# Mutating a minibinder against a schistosome O-methyltransferase domain

The target was an O-methyltransferase domain-containing protein from Schistosomatidae, possibly a single domain of it: MNIGVYTGYSSLSIAEVLPPDGRVLALDITDEYLKEYCLPAWKMAGVESKIDFRHGPAIQTLQNLIDNGESETFDFAMIDADKENYSNYYKLCLKLVRPRGIIAINNVLRRHRVLGSNDNCPETLGIREMNELIAGDNCVRVSFLGTGDGLTIVVKK

The starting binder had 84 residues: GDDDVEVTLRIEEDEDTGTFTASVEDVNGDADVAEIIVADVAQLLNLLAETDPEDRPFIRRVAKILANLIRDQLGIPRLRVRFR

Backbone model:
């Protein structure tokens, strides 16, 4: 699963390493880049048939999957979207990912300097709330990778 | 680009212990970037080392996904992960 598609690179990166029967569910609030950037790139890489793009609010799509009984049916989830919703995305992904499955959260450090950070910033609050949930959860293992804009890796037990 | 860093990582799996080790197989460009990448891959492998043996193919795929994301975030033309 990939939340936040933009020009399609994250979904492509996931799809390239899938087994022949592997599928990627790709969620984005916009489809502005789908026809011009995503589809051509996915076709050139030979992975277009593996990617299921869904346009719309990702929280609604994720909740509908849970309501339809698809909890614990995903192996891997990538969160790479609006940071103010990271806590909400994490909670939903944690339900949808199987035991021993993995959640990757990108850009956890971007635009948040230690000096001058505003505690009331919605993006900072979203990341902090997610980090507090992870830290308090005995059912997960976590590692933080400090390269680039930061990457948090969560393994569901 | 011709001036960009290119890195190939070697991943060795000890089938007896189920552990992974990461090292630089080849680097062209900034060696400090290569060291950071090795450290991140080592952290990932340590996190995943306690998984079920049936999950090994999945773990290898995740490692490659994350390598591709790191490559793209750093803007380097190549980051290859080789399991041996």
């Amino acid at each position: 699963m990939n939340i936040g598609v933009y020009t399609g690179y994250s979904s492509l990166s996931i799809a390239e390493v899938l087994p022949p029967d592997g599928r990627v569910l790709a969620l984005d609030i916009t489809d502005e880049y789908l026809k011009e950037y995503c589809l051509p790139a996915w076709k050139m890489a030979g992975v277009e048939s593996k990617i299921d793009f869904r346009h719309g609010p990702a929280i609604q799509t994720l909740q509908n999957l849970i309501d339809n009984g698809e909890s614990e049916t995903f192996d891997f989830a990538m969160i790479d979207a609006d940071k103010e919703n990271y806590s909400n995305y994490y909670k939903l992904c944690l339900k949808l990912v199987r035991p021993r499955g993995i959640i990757a959260i990108n850009n956890v450090l971007r635009r948040h300097r230690v000096l001058g950070s505003n505690d009331n910033c919605p993006e900072t609050l979203g990341i902090r709330e997610m980090n507090e949930l992870i830290a308090g959860d005995n059912c997960v293992r976590v590692s933080f990778l400090g390269t680039g804009d930061g990457l948090t890796i969560v393994v569901k037990k | 680009g011709d001036d960009d860093v290119e890195v190939t990582l070697r991943i060795e799996e000890d089938e007896d212990t189920g552990t992974f080790t990461a090292s630089v197989e080849d680097v062209n460009g900034d060696a400090d970037v290569a060291e950071i990448i090795v450290a991140d891959v080592a952290q990932l492998l340590n996190l995943l080392a306690e998984t079920d043996p049936e999950d090994r193919p999945f773990i290898r795929r995740v490692a490659k996904i994350l390598a591709n994301l790191i490559r793209d975030q750093l803007g380097i033309p190549r980051l290859r992960v080789r399991f041996r």

The site was a largely hydrophobic surface formed by target strand residues Phe76, Met78, Ile102, Leu145 and Ile153 and helix residues Ile14 and Val17, with Arg98, Arg100 and Arg141 along one side. Binder helix 1 lay along target residues 141–147, a loop passed Arg98 and Arg100, and helix 2 ran across Phe76 and Val17.

All structures and outcomes here were computed, and none came from an assay. Each round mutated the best design so far, called the parent sequence.

## Round 1: L69T

L69T raised predicted affinity and was kept. In helix 2, Leu69 had rested against target Met78, whereas Thr69 met Leu151. The shorter side chain may have fitted more easily while still offering a methyl group to this hydrophobic surface.

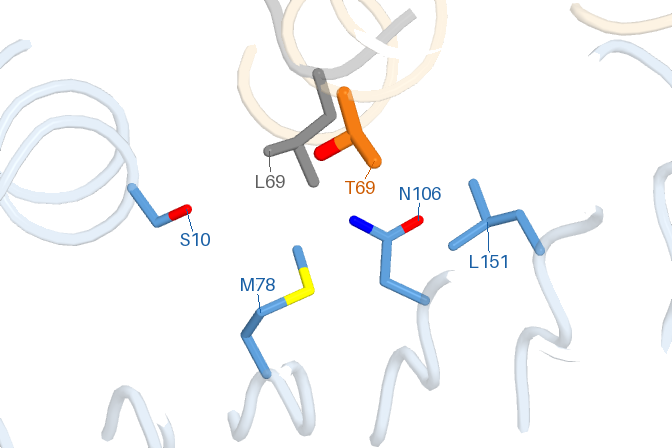
L69T near target Met78 and Leu151, with the old side chain gray, the new one orange and target residues blue. Throughout, dashed lines are the polar contacts of just the one model drawn; the text counts only contacts that most of the models share.

## Round 2: R71L

R71L was predicted to be harmful and was dropped. Arg71 in helix 2 had hydrogen-bonded to target Tyr9, which leucine cannot do with its side chain. Leu71 found no stable partner, and a new contact between binder Ile70 and target Thr147 apparently did not compensate.

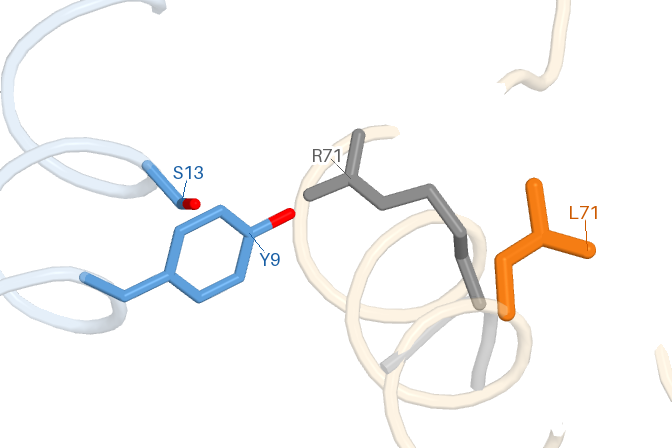
R71L with target Tyr9 and Ser13.

## Round 3: L66F

With L66F, the modelled interface deteriorated, so leucine stayed. This helix 2 position kept its contact with target Ile153, and the ring also reached Phe76. Extra contact was therefore no guarantee of improvement, perhaps because space between the proteins was limited here.

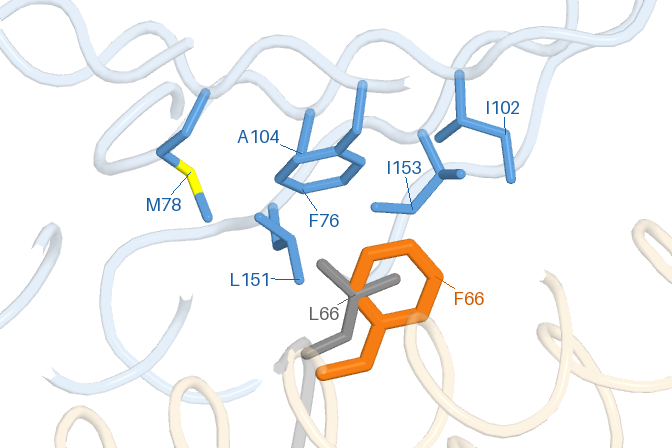
L66F among target Phe76, Met78, Ile102 and Ile153.

## Round 4: D52I

D52I was predicted to boost binding and joined the parent sequence. Asp52 in the loop had only grazed target Arg100, whereas Ile52 settled against it. Binder Thr51 also reached target Val155, although binder Asp55 lost its salt bridge to Arg100. Arginine has a hydrocarbon stem, which plausibly made it a good partner for isoleucine.

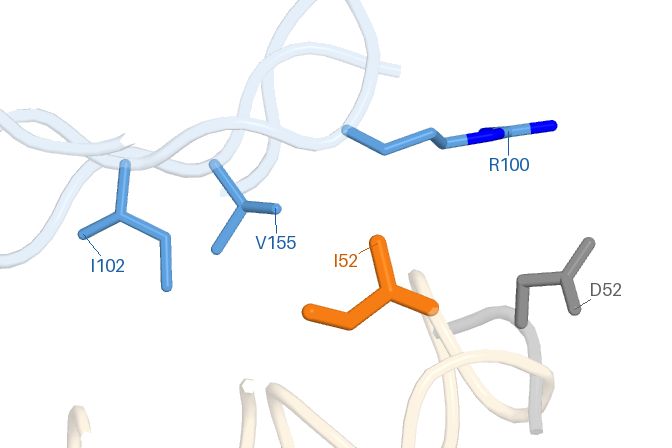
D52I with target Arg100, Ile102 and Val155.

## Round 5: E50Q

E50Q was predicted to be harmless but brought no gain, and was not kept. Glu50 in helix 1 had formed a salt bridge with target Arg141, which neutral Gln50 only brushed. That charge pair seemed to contribute little.

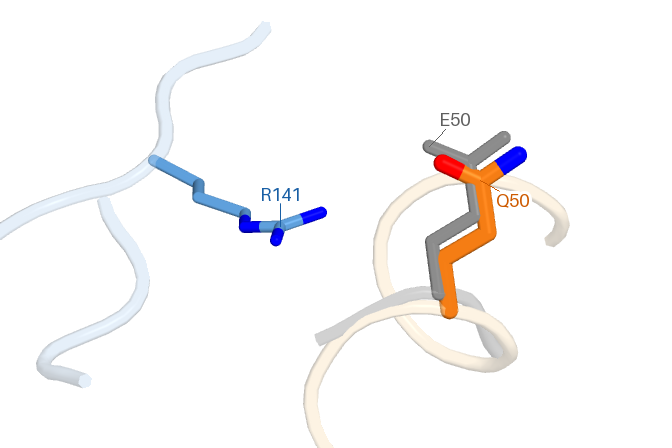
E50Q beside target Arg141.

## Round 6: R71L

On the updated parent sequence, R71L lowered predicted affinity and was again discarded. Arg71 had been only in light contact with target Ser13, and Leu71 had no lasting partner. Elsewhere, binder Asp40 lost a hydrogen bond to the target Thr147 backbone. The local contacts explained little, though leucine may have suited this polar edge poorly.

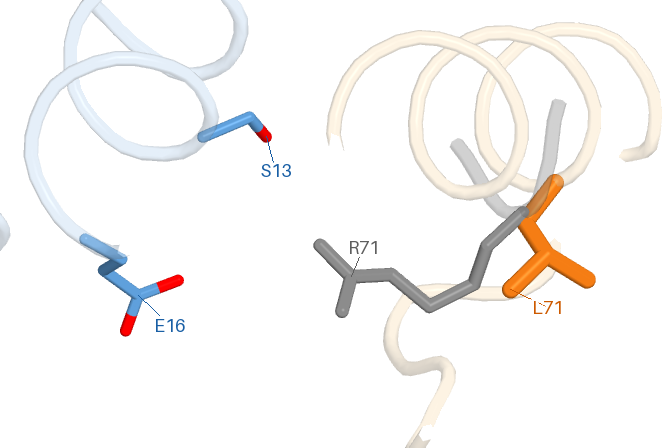
R71L with target Ser13 and Glu16.

## Round 7: L48I, D55L, F58K and V62Y

Together, L48I, D55L, F58K and V62Y made the design far less likely to bind, by the model, and were rejected. The variant could not be placed reliably on the target. In the parent sequence, Leu48 of helix 1 and Phe58 and Val62 of helix 2 had surrounded target Ile102, while loop residue Asp55 paired with Arg98. Adding charge and bulk to this cluster while removing the salt bridge probably disrupted it, but no single mutation could be blamed.

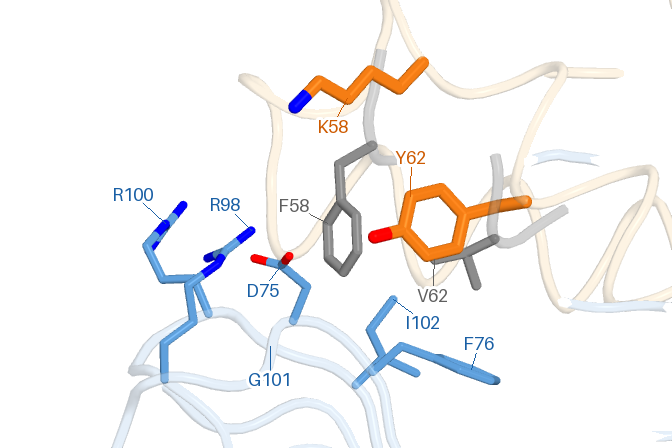
F58K and V62Y with target Asp75, Phe76, Arg98 and Ile102.

## Round 8: Q43Y, L47D, V62L and R71Q

The combination of Q43Y, L47D, V62L and R71Q was predicted to diminish binding and was set aside. In helix 1, Tyr43 lost the glutamine's hydrogen bonds to target Ser143 and the Phe144 backbone. Asp47 gained a salt bridge to Arg141 and a hydrogen bond to Ser143, but gave up the leucine's contacts with Val142 and Val155. Leu62 preserved the valine's partners, and Gln71 had none. The new polar bonds may not have repaid these losses.

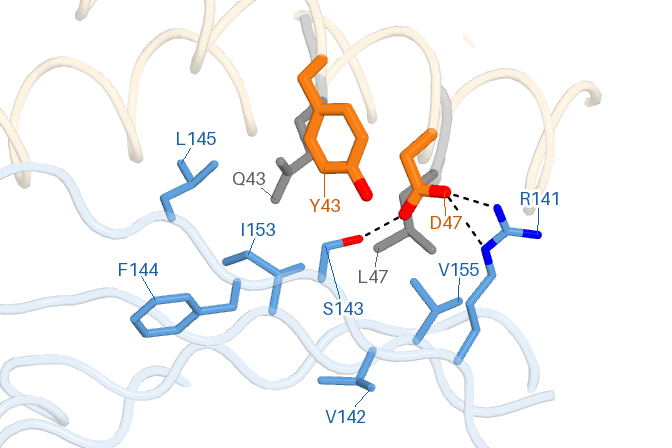
L47D and Q43Y along target residues Arg141 to Leu145.

## Round 9: R61M, L66E, R71T and D72I

Predicted affinity was far lower with R61M, L66E, R71T and D72I, all in helix 2, and none was kept. No dependable binding arrangement emerged. Arg61 had hydrogen-bonded to the target Val17 backbone and Asp72 to Ser13, bonds their replacements could not make. Glu66 also put a charge where leucine had met target Leu151 and Ile153. Any of these changes could have contributed.

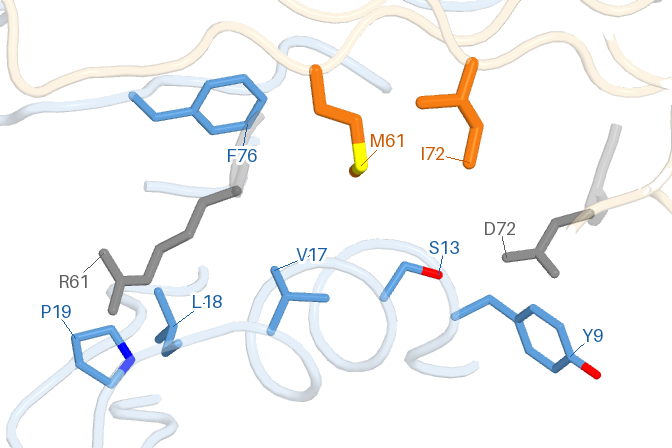
R61M and D72I, with the variant overlaid on the earlier design's pose, near target Tyr9, Ser13 and Val17.

## Round 10: D72E

D72E left predicted affinity about the same, and the parent sequence stood. The longer side chain exchanged a hydrogen bond to target Ser13 for contact with Tyr9, suggesting that this position could use either partner.

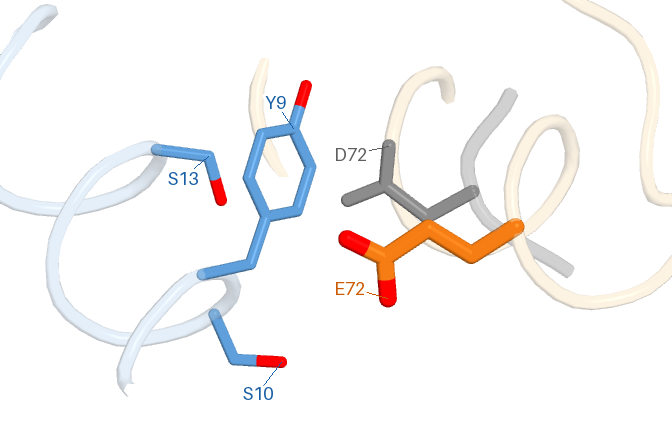
D72E with target Tyr9, Ser10 and Ser13.

## Round 11: L74F

L74F, at the end of helix 2, was predicted to be harmful and was dropped. Phe74 kept the contact with target Thr147 and added Gly148. However, binder Ile70 lost Thr147, and binder Asp40 lost its bond to that residue's backbone. The ring may have displaced its neighbours from the target loop.

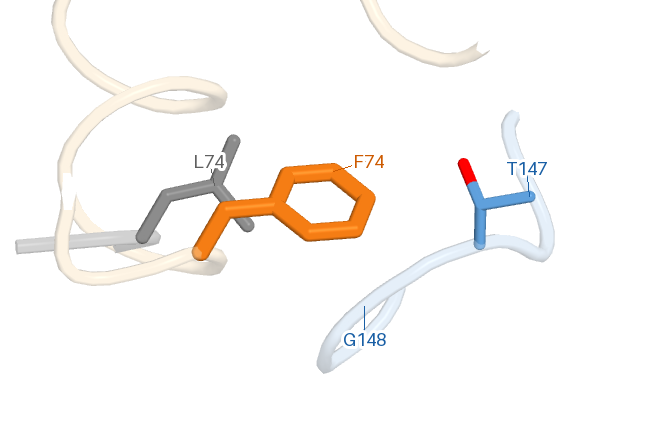
L74F against target Thr147 and Gly148.

## Round 12: I70A

The modelled interface deteriorated with I70A, so isoleucine remained. Ile70 in helix 2 had leaned on target Thr147, which alanine scarcely reached. Binder Leu44, Leu47 and Thr69 also lost hydrophobic contacts. New polar bonds to target Glu16 apparently could not offset the looser fit.

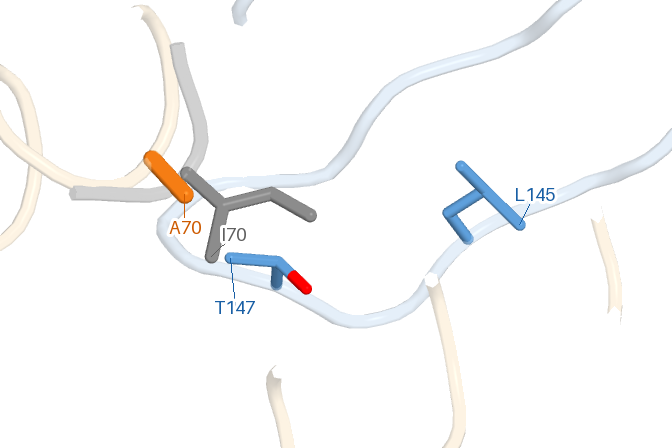
I70A with target Leu145 and Thr147.

## Round 13: L47F

L47F was predicted to be helpful and was carried forward. Phe47 retained the leucine's contacts with target Arg141, Val142, Ser143 and Val155, and extended to Ile153. The flat ring probably covered these strands more fully, even though binder Asp40 and Leu44 lost contact with target Leu145.

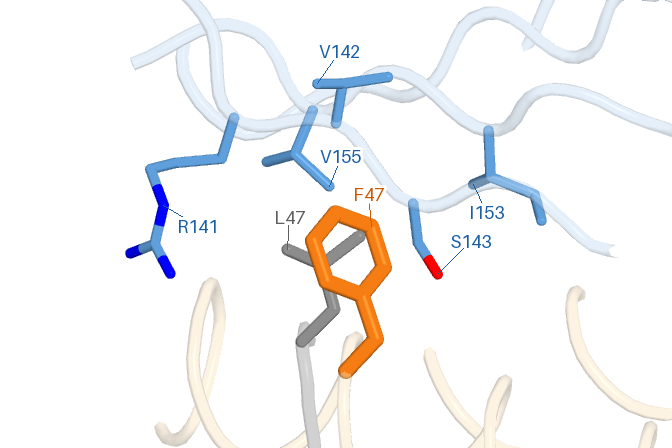
L47F over target Arg141, Ser143, Ile153 and Val155.

## Round 14: Q73N

Q73N was predicted to be neutral and was not adopted. The shorter amide in helix 2 still hydrogen-bonded to target Asn106 but lost the bond to the Gly150 backbone, which thus appeared dispensable.

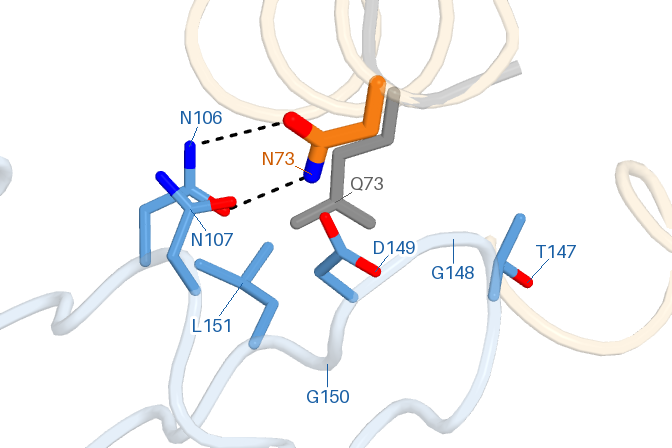
Q73N with target Asn106 and Gly150.

## Round 15: F47W, L48F, I52M and E54Q

F47W, L48F, I52M and E54Q together lowered predicted affinity and were discarded. Trp47 kept the same partners, Phe48 added target Ile153 and Val155, and Met52 added Ile102 and Val155. Meanwhile, Gln54 in the loop lost the salt bridge to target Arg100, and binder Gln43 lost its hydrogen bonds. The added bulk may have shifted helix 1, though its effect could not be separated from the lost charge.

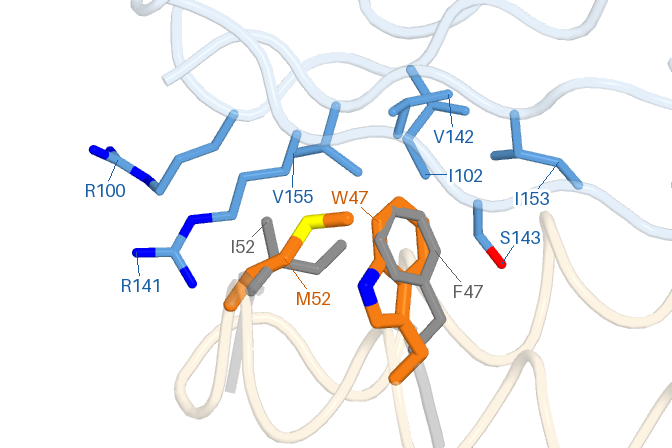
F47W and I52M with target Arg100, Ile102, Arg141 and Val155.

## Round 16: F47M, E50D, I52E and L74I

With F47M, E50D, I52E and L74I, the design was much less likely to bind, by the model, and was rejected. Met47 no longer met target Val142, and binder Thr51 lost Arg141 and Val155. Asp50, Glu52 and Ile74 kept their predecessors' partners. The contacts did not account for so large a drop, although the set removed both Phe47 and Ile52, each previously predicted to be helpful.

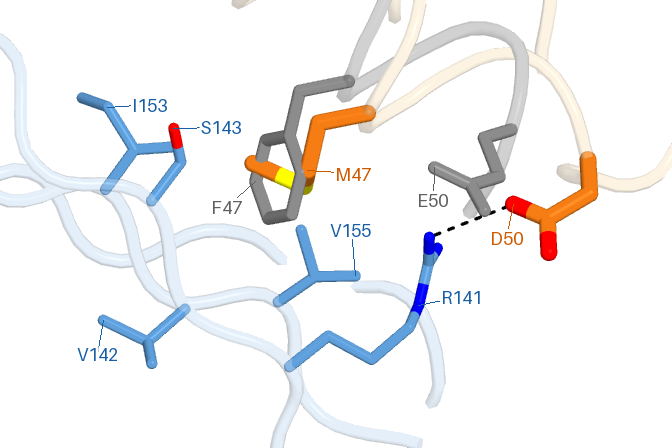
F47M and E50D near target Arg141, Ser143 and Val155.

## Round 17: I65W

I65W was predicted to diminish binding and was not kept. Ile65 in helix 2 had sat against target Ile14, Val17 and Phe76. Tryptophan spread further, to Ser13, Met78, Ala104, Leu151 and Ile153, while binder Leu66 lost the last three. The large ring seemed to take over its neighbour's space, perhaps straining the fit.

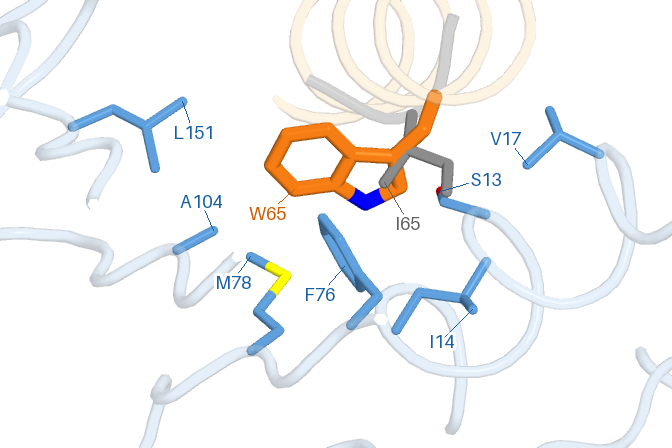
I65W among target Ile14, Val17, Phe76 and Met78.

## Round 18: A31E, L66A, N68A and D72Q

A31E, L66A, N68A and D72Q jointly improved the modelled interface and were kept. Glu31 in helix 1, like the alanine before it, stayed clear of the target. Ala66 gave up the leucine's close contacts and only skimmed target Leu145 and Leu151. Ala68 exchanged a hydrogen bond to Ser13 for one from its backbone to Tyr9, and Gln72 also met Tyr9. Binder Asp40 gained bonds to the target Gly146 and Thr147 backbones. Smaller side chains may have let helix 2 settle better, but no mutation was tested alone.

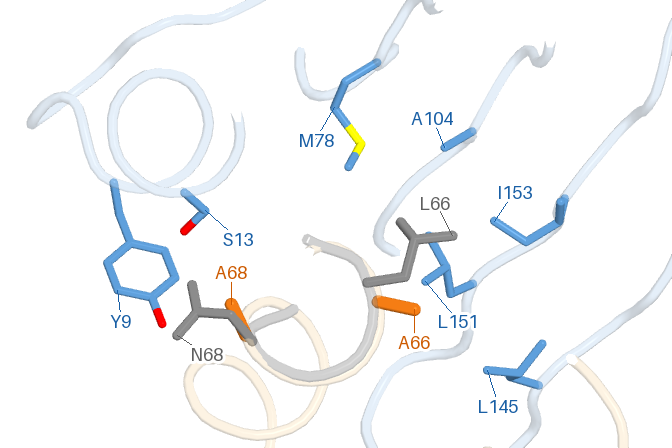
L66A and N68A with target Tyr9, Ser13, Leu145 and Leu151.

## The final design

The best design combined A31E, L47F, D52I, L66A, N68A, L69T and D72Q. Its predicted affinity was far higher than at the start, and its interface was modelled with confidence.

Its sequence was: GDDDVEVTLRIEEDEDTGTFTASVEDVNGDEDVAEIIVADVAQLLNFLAETIPEDRPFIRRVAKIAAATIRQQLGIPRLRVRFR

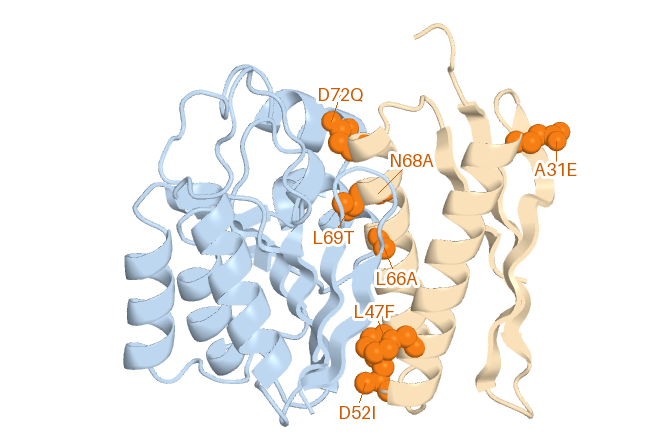
The final complex, with the target pale blue, the binder pale orange and side chains that differ from the start as orange spheres.

## What this target wanted

The predictions favored hydrophobic side chains of well-matched size. These included binder Phe47 over target Arg141–Ser143 and Val155, Ile52 against Arg100, and Ile70 and Leu74 at Thr147. Binder Phe58 and Val62 covered target Phe76 and Ile102, though neither was tested alone, with Ile65 alongside. Threonine was preferred to leucine at binder position 69, and alanine was accommodated at 66.

Polar residues framed this core: binder Asp40 at the target Gly146–Thr147 backbone, Gln43 at Ser143, Arg61 at the Val17 backbone, Arg71 at Tyr9 and Gln73 at Asn106. Binder positions 50, 72 and 73 tolerated conservative changes.

The predictions disfavored larger aromatic rings at binder positions 65, 66 and 74, alanine at 70 and leucine at 71. Charges at 47, 58 or 66 also looked risky, although they appeared only in combined mutations. Overall, the model favored a side chain that fitted alongside its neighbours over one that simply touched more of the target.